Binder substitutions against a bacterial DinB family protein

The target is a DinB family protein from bacteria.

Target sequence: MTKQQVIDSCLHEIKCIRHIATKIPPDQYEYRPTPVQRNMTELLRYLTCCASVPLCNMRDGHWDAAEALEQAADALDVRVGFADAMDRQGEFIRSTIGAMEDADFDTLERQMPWGTPCKLGQGIIDTVLKPLVAYRMQLFLYVKASGRHDIGPAQCWVGVDPKPRV

Starting binder sequence: GIKAEVIRLLRNLFAVVRELVLGKMAGQGSSPKLVKEAKRLAKKTYKEIQKVDNEEAKRYMKEAKELVEQGKPGHWAEILKLVTQAIKLLLA

All structures here are computed models of target and binder together, and the binding outcomes are predicted from them, not measured.

1. The first round puts asparagine in place of Val21, which sits in the binder's first helix and rests against the target's Pro113 and Trp114. Predicted affinity is far lower, and the starting design stays. The variant cannot be placed reliably on the target, so there are no new contacts to read. A polar amide is probably a poor partner for two largely nonpolar rings.

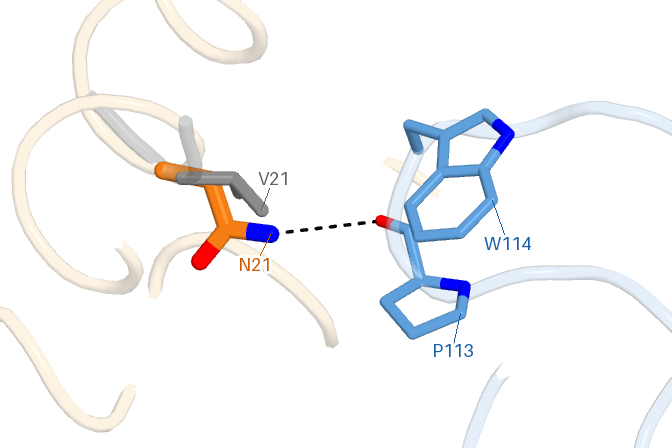
Asparagine in place of binder Val21 beside target Pro113 and Trp114, with the old side chain gray, the new one orange and the target's residues blue. These views use one predicted model apiece and draw its polar contacts as dashes; the text goes by what most predictions agree on, which may be fewer bonds.

2. Alanine goes in place of Gly27, a binder loop residue that grazes the target's Val36, Gln37 and Arg38. The substitution is predicted to impair binding and is dropped. The added methyl lies against Arg38, but the backbone of binder Lys24 loses its hydrogen bond to that same arginine. Even a small side chain may be enough to shift the main chain here.

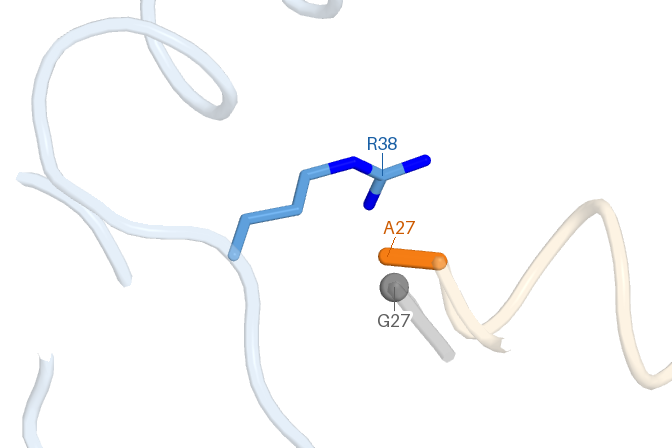
Alanine in place of binder Gly27, with target Arg38.

3. Next comes glutamate in place of Arg18, a first-helix residue that lies against the target's Trp114. Predicted affinity is lower, so arginine stays. Glutamate hardly reaches the indole, and the likely explanation is that a long, positive side chain suits an electron-rich ring better than a shorter, negative one.

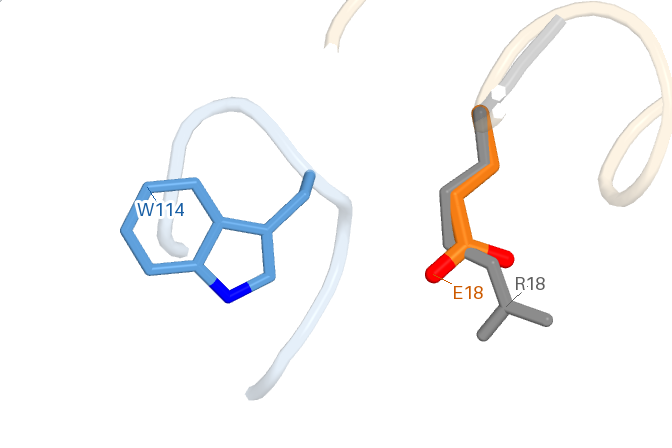
Glutamate in place of binder Arg18, with target Trp114.

4. In the binder's fourth helix, tryptophan goes in place of Lys81, which hydrogen bonds to the backbone of the target's Gly61. This is predicted to improve binding and is carried forward. Tryptophan keeps the hydrogen bond and also settles against Gly61, His62 and Trp63 of the target loop. The gain plausibly comes from a broad ring covering surface that the slender lysine leaves open.

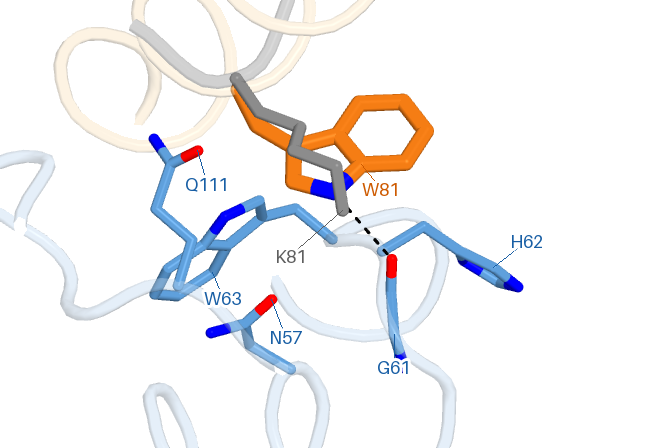
Tryptophan in place of binder Lys81, with target Asn57, Gly61, His62, Trp63 and Gln111.

5. This round pairs valine in place of Gly27 with leucine in place of Ala77. The loop glycine skims target residues Val36 to Arg38, while the alanine, in the fourth helix, sits against target Trp63 and Pro113. Predicted affinity is far lower than for the best design so far, and neither substitution is kept. No dependable model of the complex emerges. Crowding at either small residue could be responsible, and the two effects cannot be separated.

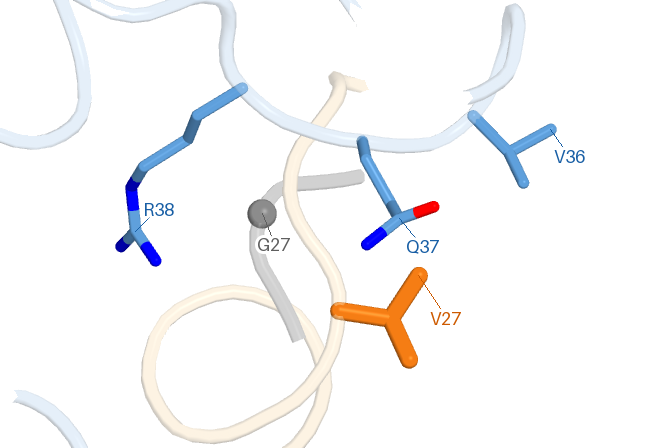
Valine in place of binder Gly27, with target Val36, Gln37 and Arg38.

6. Leucine is tried in place of Gly29, a binder loop residue with no consistent target contact. Predicted affinity is higher, and Leu29 joins Trp81 in the best design so far. The leucine lies along target Val36, Gln37 and Arg38 and makes a main-chain hydrogen bond with Val36. Elsewhere, binder Gly27 pairs backbone to backbone with Arg38, Lys24 meets target Tyr46, and His75 hydrogen bonds to target Glu67. Binder Met25 gives up a backbone bond to Arg38, and Trp81 its packing against target Gly61. Replacing a flexible glycine probably helps the two loops settle side by side.

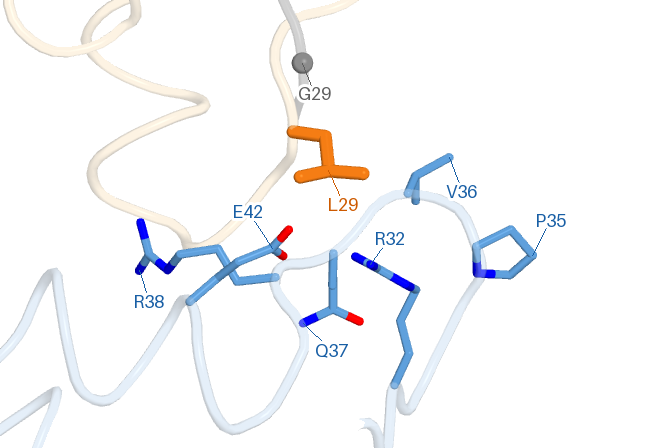
Leucine in place of binder Gly29, with target Arg32, Pro35, Val36, Gln37, Arg38 and Glu42.

7. Leucine in place of Val21 comes with histidine in place of Leu80 in the fourth helix. Both old residues touch the target's Trp114, and the valine also touches Pro113. The pair is predicted to impair binding and is set aside. Leu21 keeps the valine's partners, and His80 stays on Trp114 while hydrogen bonding to the Pro113 backbone. However, the binder's Phe14, Arg18 and Ala77 lose their packing against target Gly115, Trp114 and Pro113, respectively, suggesting that one or both substitutions unsettle the fit around this loop.

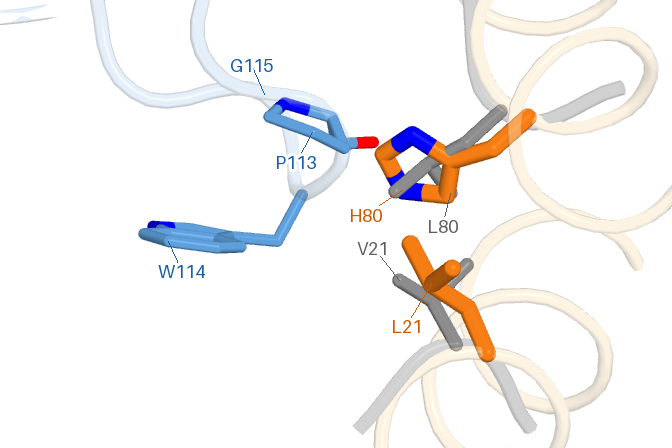
Histidine in place of binder Leu80 and leucine in place of Val21, with target Pro113, Trp114 and Gly115.

8. Here leucine goes in place of Arg18, and histidine in place of Trp81. At this stage the arginine both lies on target Trp114 and hydrogen bonds to its backbone, while the binder tryptophan bonds to target Gly61 and contacts His62 and Trp63. Predicted affinity is much lower, so both old residues stay. The new side chains retain only packing, Leu18 with Trp114 and His81 with Trp63. Binder Phe14 also leaves target Gly115, Leu29 leaves target Arg38, and Thr84 loses its bond to target Gln111. Weakening two anchors at once may loosen the whole interface.

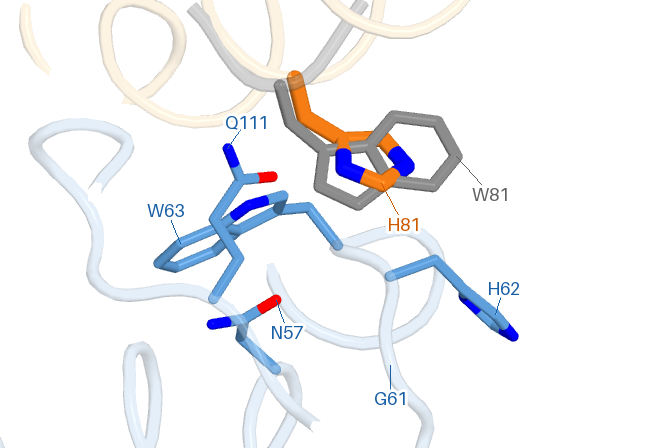
Histidine in place of binder Trp81, with target Asn57, Gly61, His62, Trp63 and Gln111.

9. The first helix takes isoleucine in place of Val21 and valine in place of Met25. Val21 meets target Pro113 and Trp114; Met25 lies on Trp114 and bonds through its backbone to target Tyr135. Together they are predicted to impair binding, and they are not kept. The local contacts all survive, and only the packing of binder Leu29 against target Arg38 is lost, so the contacts do little to explain the result.

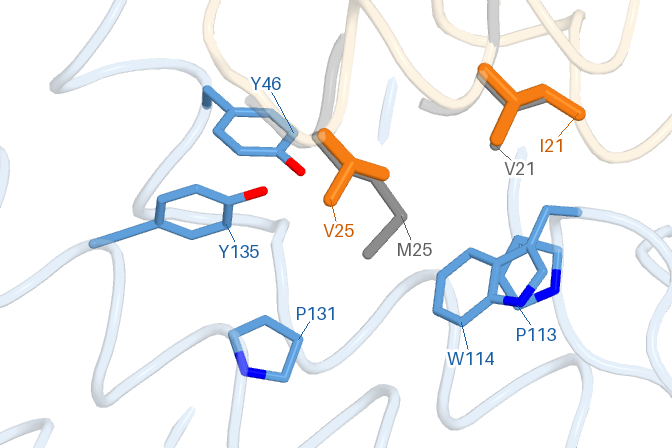
Valine in place of binder Met25 and isoleucine in place of Val21, with target Tyr46, Pro113, Trp114, Pro131 and Tyr135.

10. Arginine goes in place of both Lys24 and Glu78. The first-helix lysine touches target Tyr46, forms a salt bridge with Glu70 and bonds through its backbone to Arg38. The fourth-helix glutamate rests on target Trp63, near the similarly charged Asp64. Predicted affinity is higher, and both arginines are carried forward. Arg24 reproduces the lysine's contacts, while Arg78 keeps Trp63 and forms a salt bridge with Asp64. Relief of charge repulsion is a reasonable explanation, though neither substitution is tested alone.

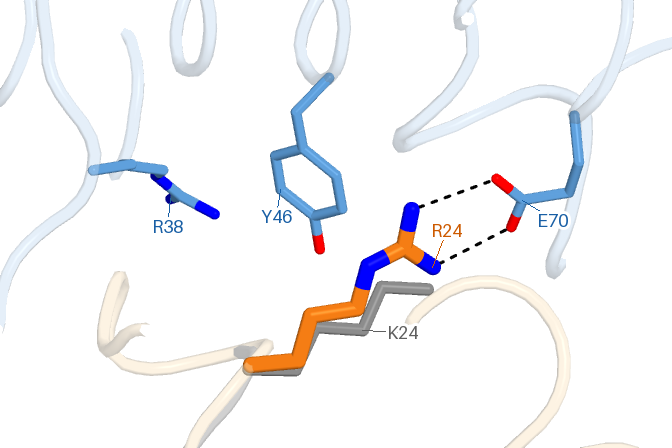
Arginine in place of binder Lys24, with target Arg38, Tyr46 and Glu70.

11. At the end of the first helix, leucine goes in place of Ala26, which only brushes the target's Gln37 and Gln138. Predicted affinity is about the same, and alanine stays. The backbone of Leu26 hydrogen bonds to Gln138, but the larger side chain finds nothing on the target to rest against, which may be why it adds so little.

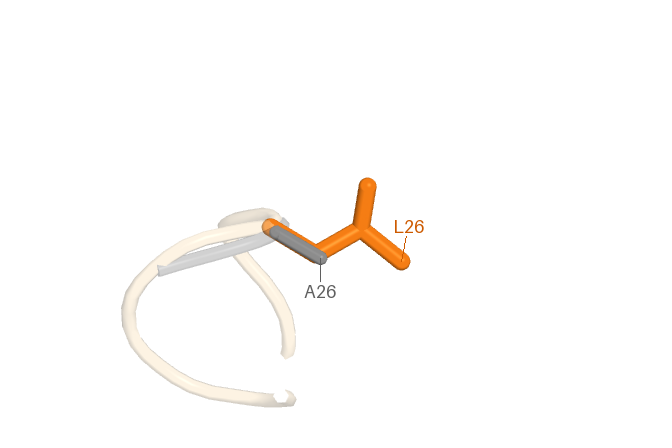
Leucine in place of binder Ala26, with no target residue near enough to be drawn.

12. This round puts tryptophan in place of Val21, against the target's Pro113 and Trp114. It is predicted to impair binding, so valine remains. The indole keeps both partners, and binder Phe14 and Met25 gain contacts with target Trp114 and Pro131, respectively. In exchange, Phe14 leaves target Gly115, binder Arg18 loses its bond to the Trp114 backbone, and binder Leu22 comes off Trp114. The bulky ring seems to be accommodated at its neighbors' expense.

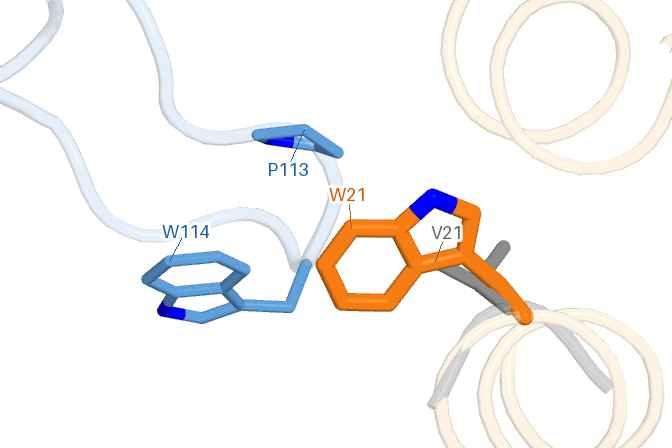
Tryptophan in place of binder Val21, with target Pro113 and Trp114.

13. Phenylalanine is tried in place of Trp81, which bonds to the backbone of target Gly61 and lies against His62 and Trp63. Predicted affinity hardly changes, and the best design so far keeps tryptophan. Phenylalanine holds the contacts with His62 and Trp63 without the hydrogen bond, suggesting that aromatic packing matters more at this position.

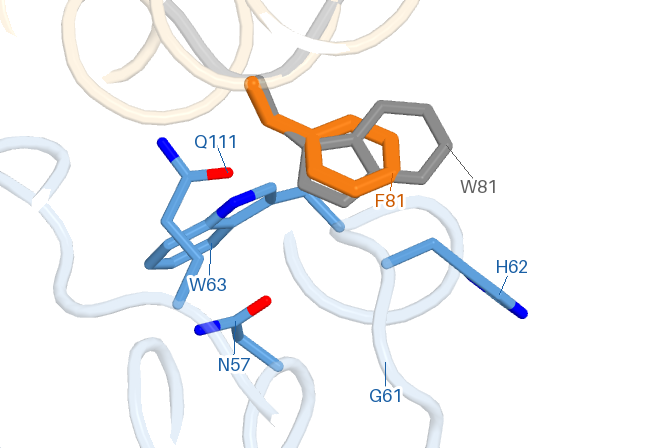
Phenylalanine in place of binder Trp81, with target Asn57, Gly61, His62, Trp63 and Gln111.

14. In the binder loop, tyrosine goes in place of Gln28, which makes glancing contact with target Val36 and Gln37. The substitution is predicted neither to improve nor to impair binding appreciably, and it is not kept. Tyrosine does lean on Val36, but that contact is apparently too peripheral to matter much.

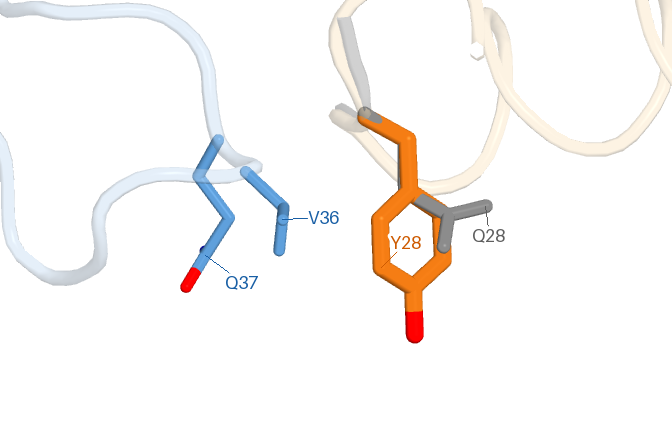
Tyrosine in place of binder Gln28, with target Val36 and Gln37.

15. Leucine goes in place of Phe14, a first-helix residue lying over Gly115 in a target strand. Predicted affinity stays roughly level, and phenylalanine is retained. Leucine has no lasting target contact, and binder Thr84 loses its hydrogen bond to target Gln111. Neither interaction appears to be essential in this setting.

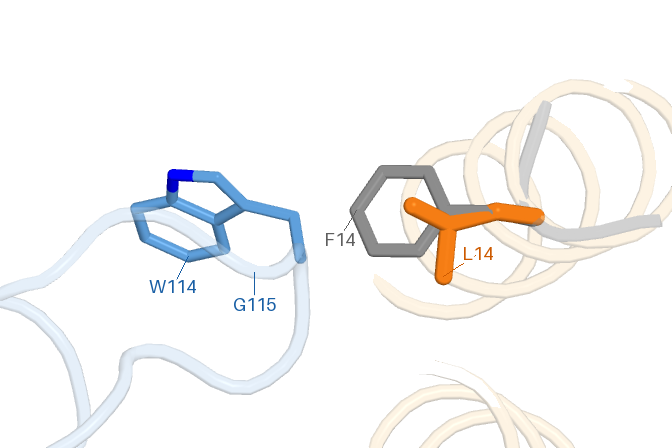
Leucine in place of binder Phe14, with target Trp114 and Gly115.

16. Glutamate in place of Gln28 is combined with histidine in place of Arg78. The glutamine brushes target Val36 and Gln37, and the arginine touches target Trp63 and pairs with Asp64. Predicted affinity is essentially unchanged, so neither is adopted. Glu28 remains marginal, while His78 keeps Trp63 but lacks the salt bridge. Unless the two substitutions offset each other, avoiding a negative charge beside Asp64 may count for more than supplying a positive one.

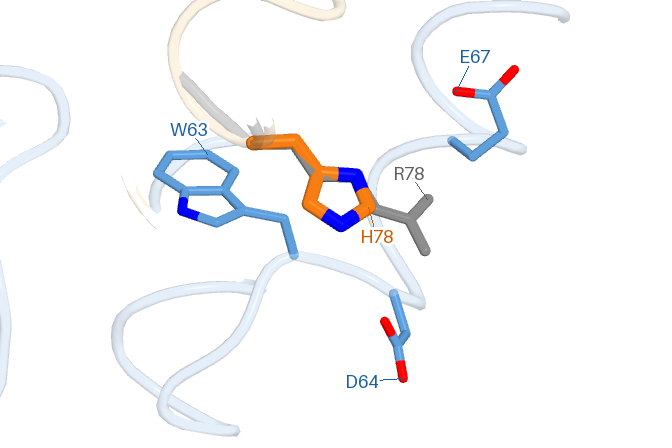
Histidine in place of binder Arg78, with target Trp63, Asp64 and Glu67.

17. Threonine goes in place of Ala77, which sits against the target's Trp63 and Pro113. There is little change in predicted affinity, and alanine stays. Threonine touches the same residues, so the site seems to have room for a slightly larger side chain without rewarding it.

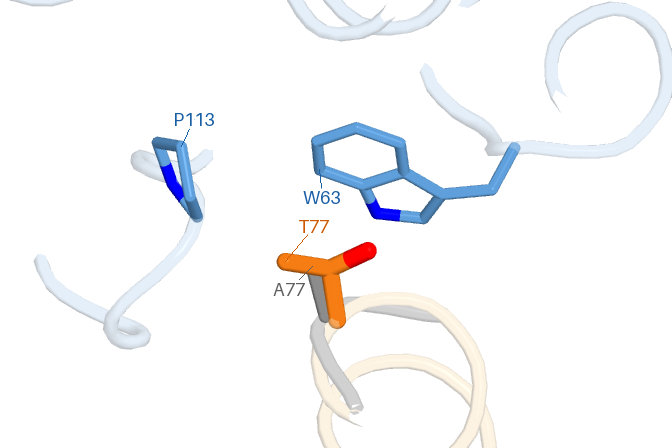
Threonine in place of binder Ala77, with target Trp63 and Pro113.

The best design overall has arginine in place of Lys24, leucine in place of Gly29, arginine in place of Glu78 and tryptophan in place of Lys81. Its predicted affinity is far higher than that of the starting design, and its interface is modeled with confidence.

Final binder sequence: GIKAEVIRLLRNLFAVVRELVLGRMAGQLSSPKLVKEAKRLAKKTYKEIQKVDNEEAKRYMKEAKELVEQGKPGHWARILWLVTQAIKLLLA

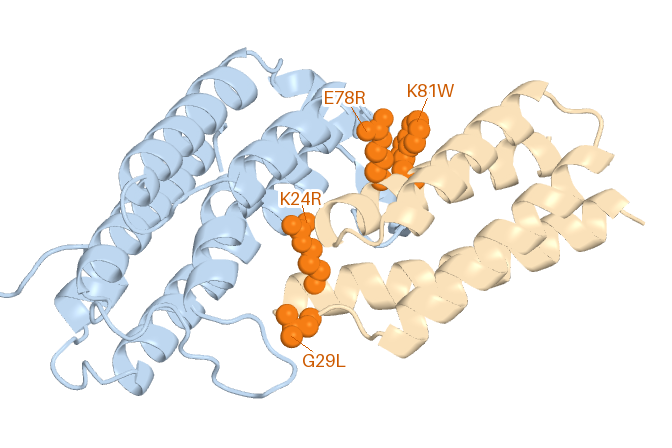
The whole final complex, with the target pale blue, the binder pale orange and the side chains that differ from the start as orange spheres.

The predictions favor a binder that surrounds the target's Pro113 and Trp114 with closely fitted nonpolar side chains, here Val21, Leu22, Met25, Ala77 and Leu80, with Arg18 alongside. Valine is preferred at binder position 21: asparagine and tryptophan each fare worse, as do leucine and isoleucine in paired substitutions. Position 18 favors arginine over glutamate, and position 77 accepts alanine or threonine. Against the target's His62 and Trp63, binder position 81 does best with a large hydrophobic aromatic ring, either tryptophan or phenylalanine.

Along the target's Val36 to Arg38, the models favor glycine at binder position 27 and leucine at 29, with the two main chains hydrogen bonded. Near the target's acidic residues, the favored designs have a basic side chain at 24 facing Glu70, and arginine or histidine at 78 near Asp64. Binder positions 14, 26 and 28 tolerate the substitutions tried. The predictions argue against a polar or bulky residue at 21, a side chain at 27, and negative charge at 18 and probably at 78.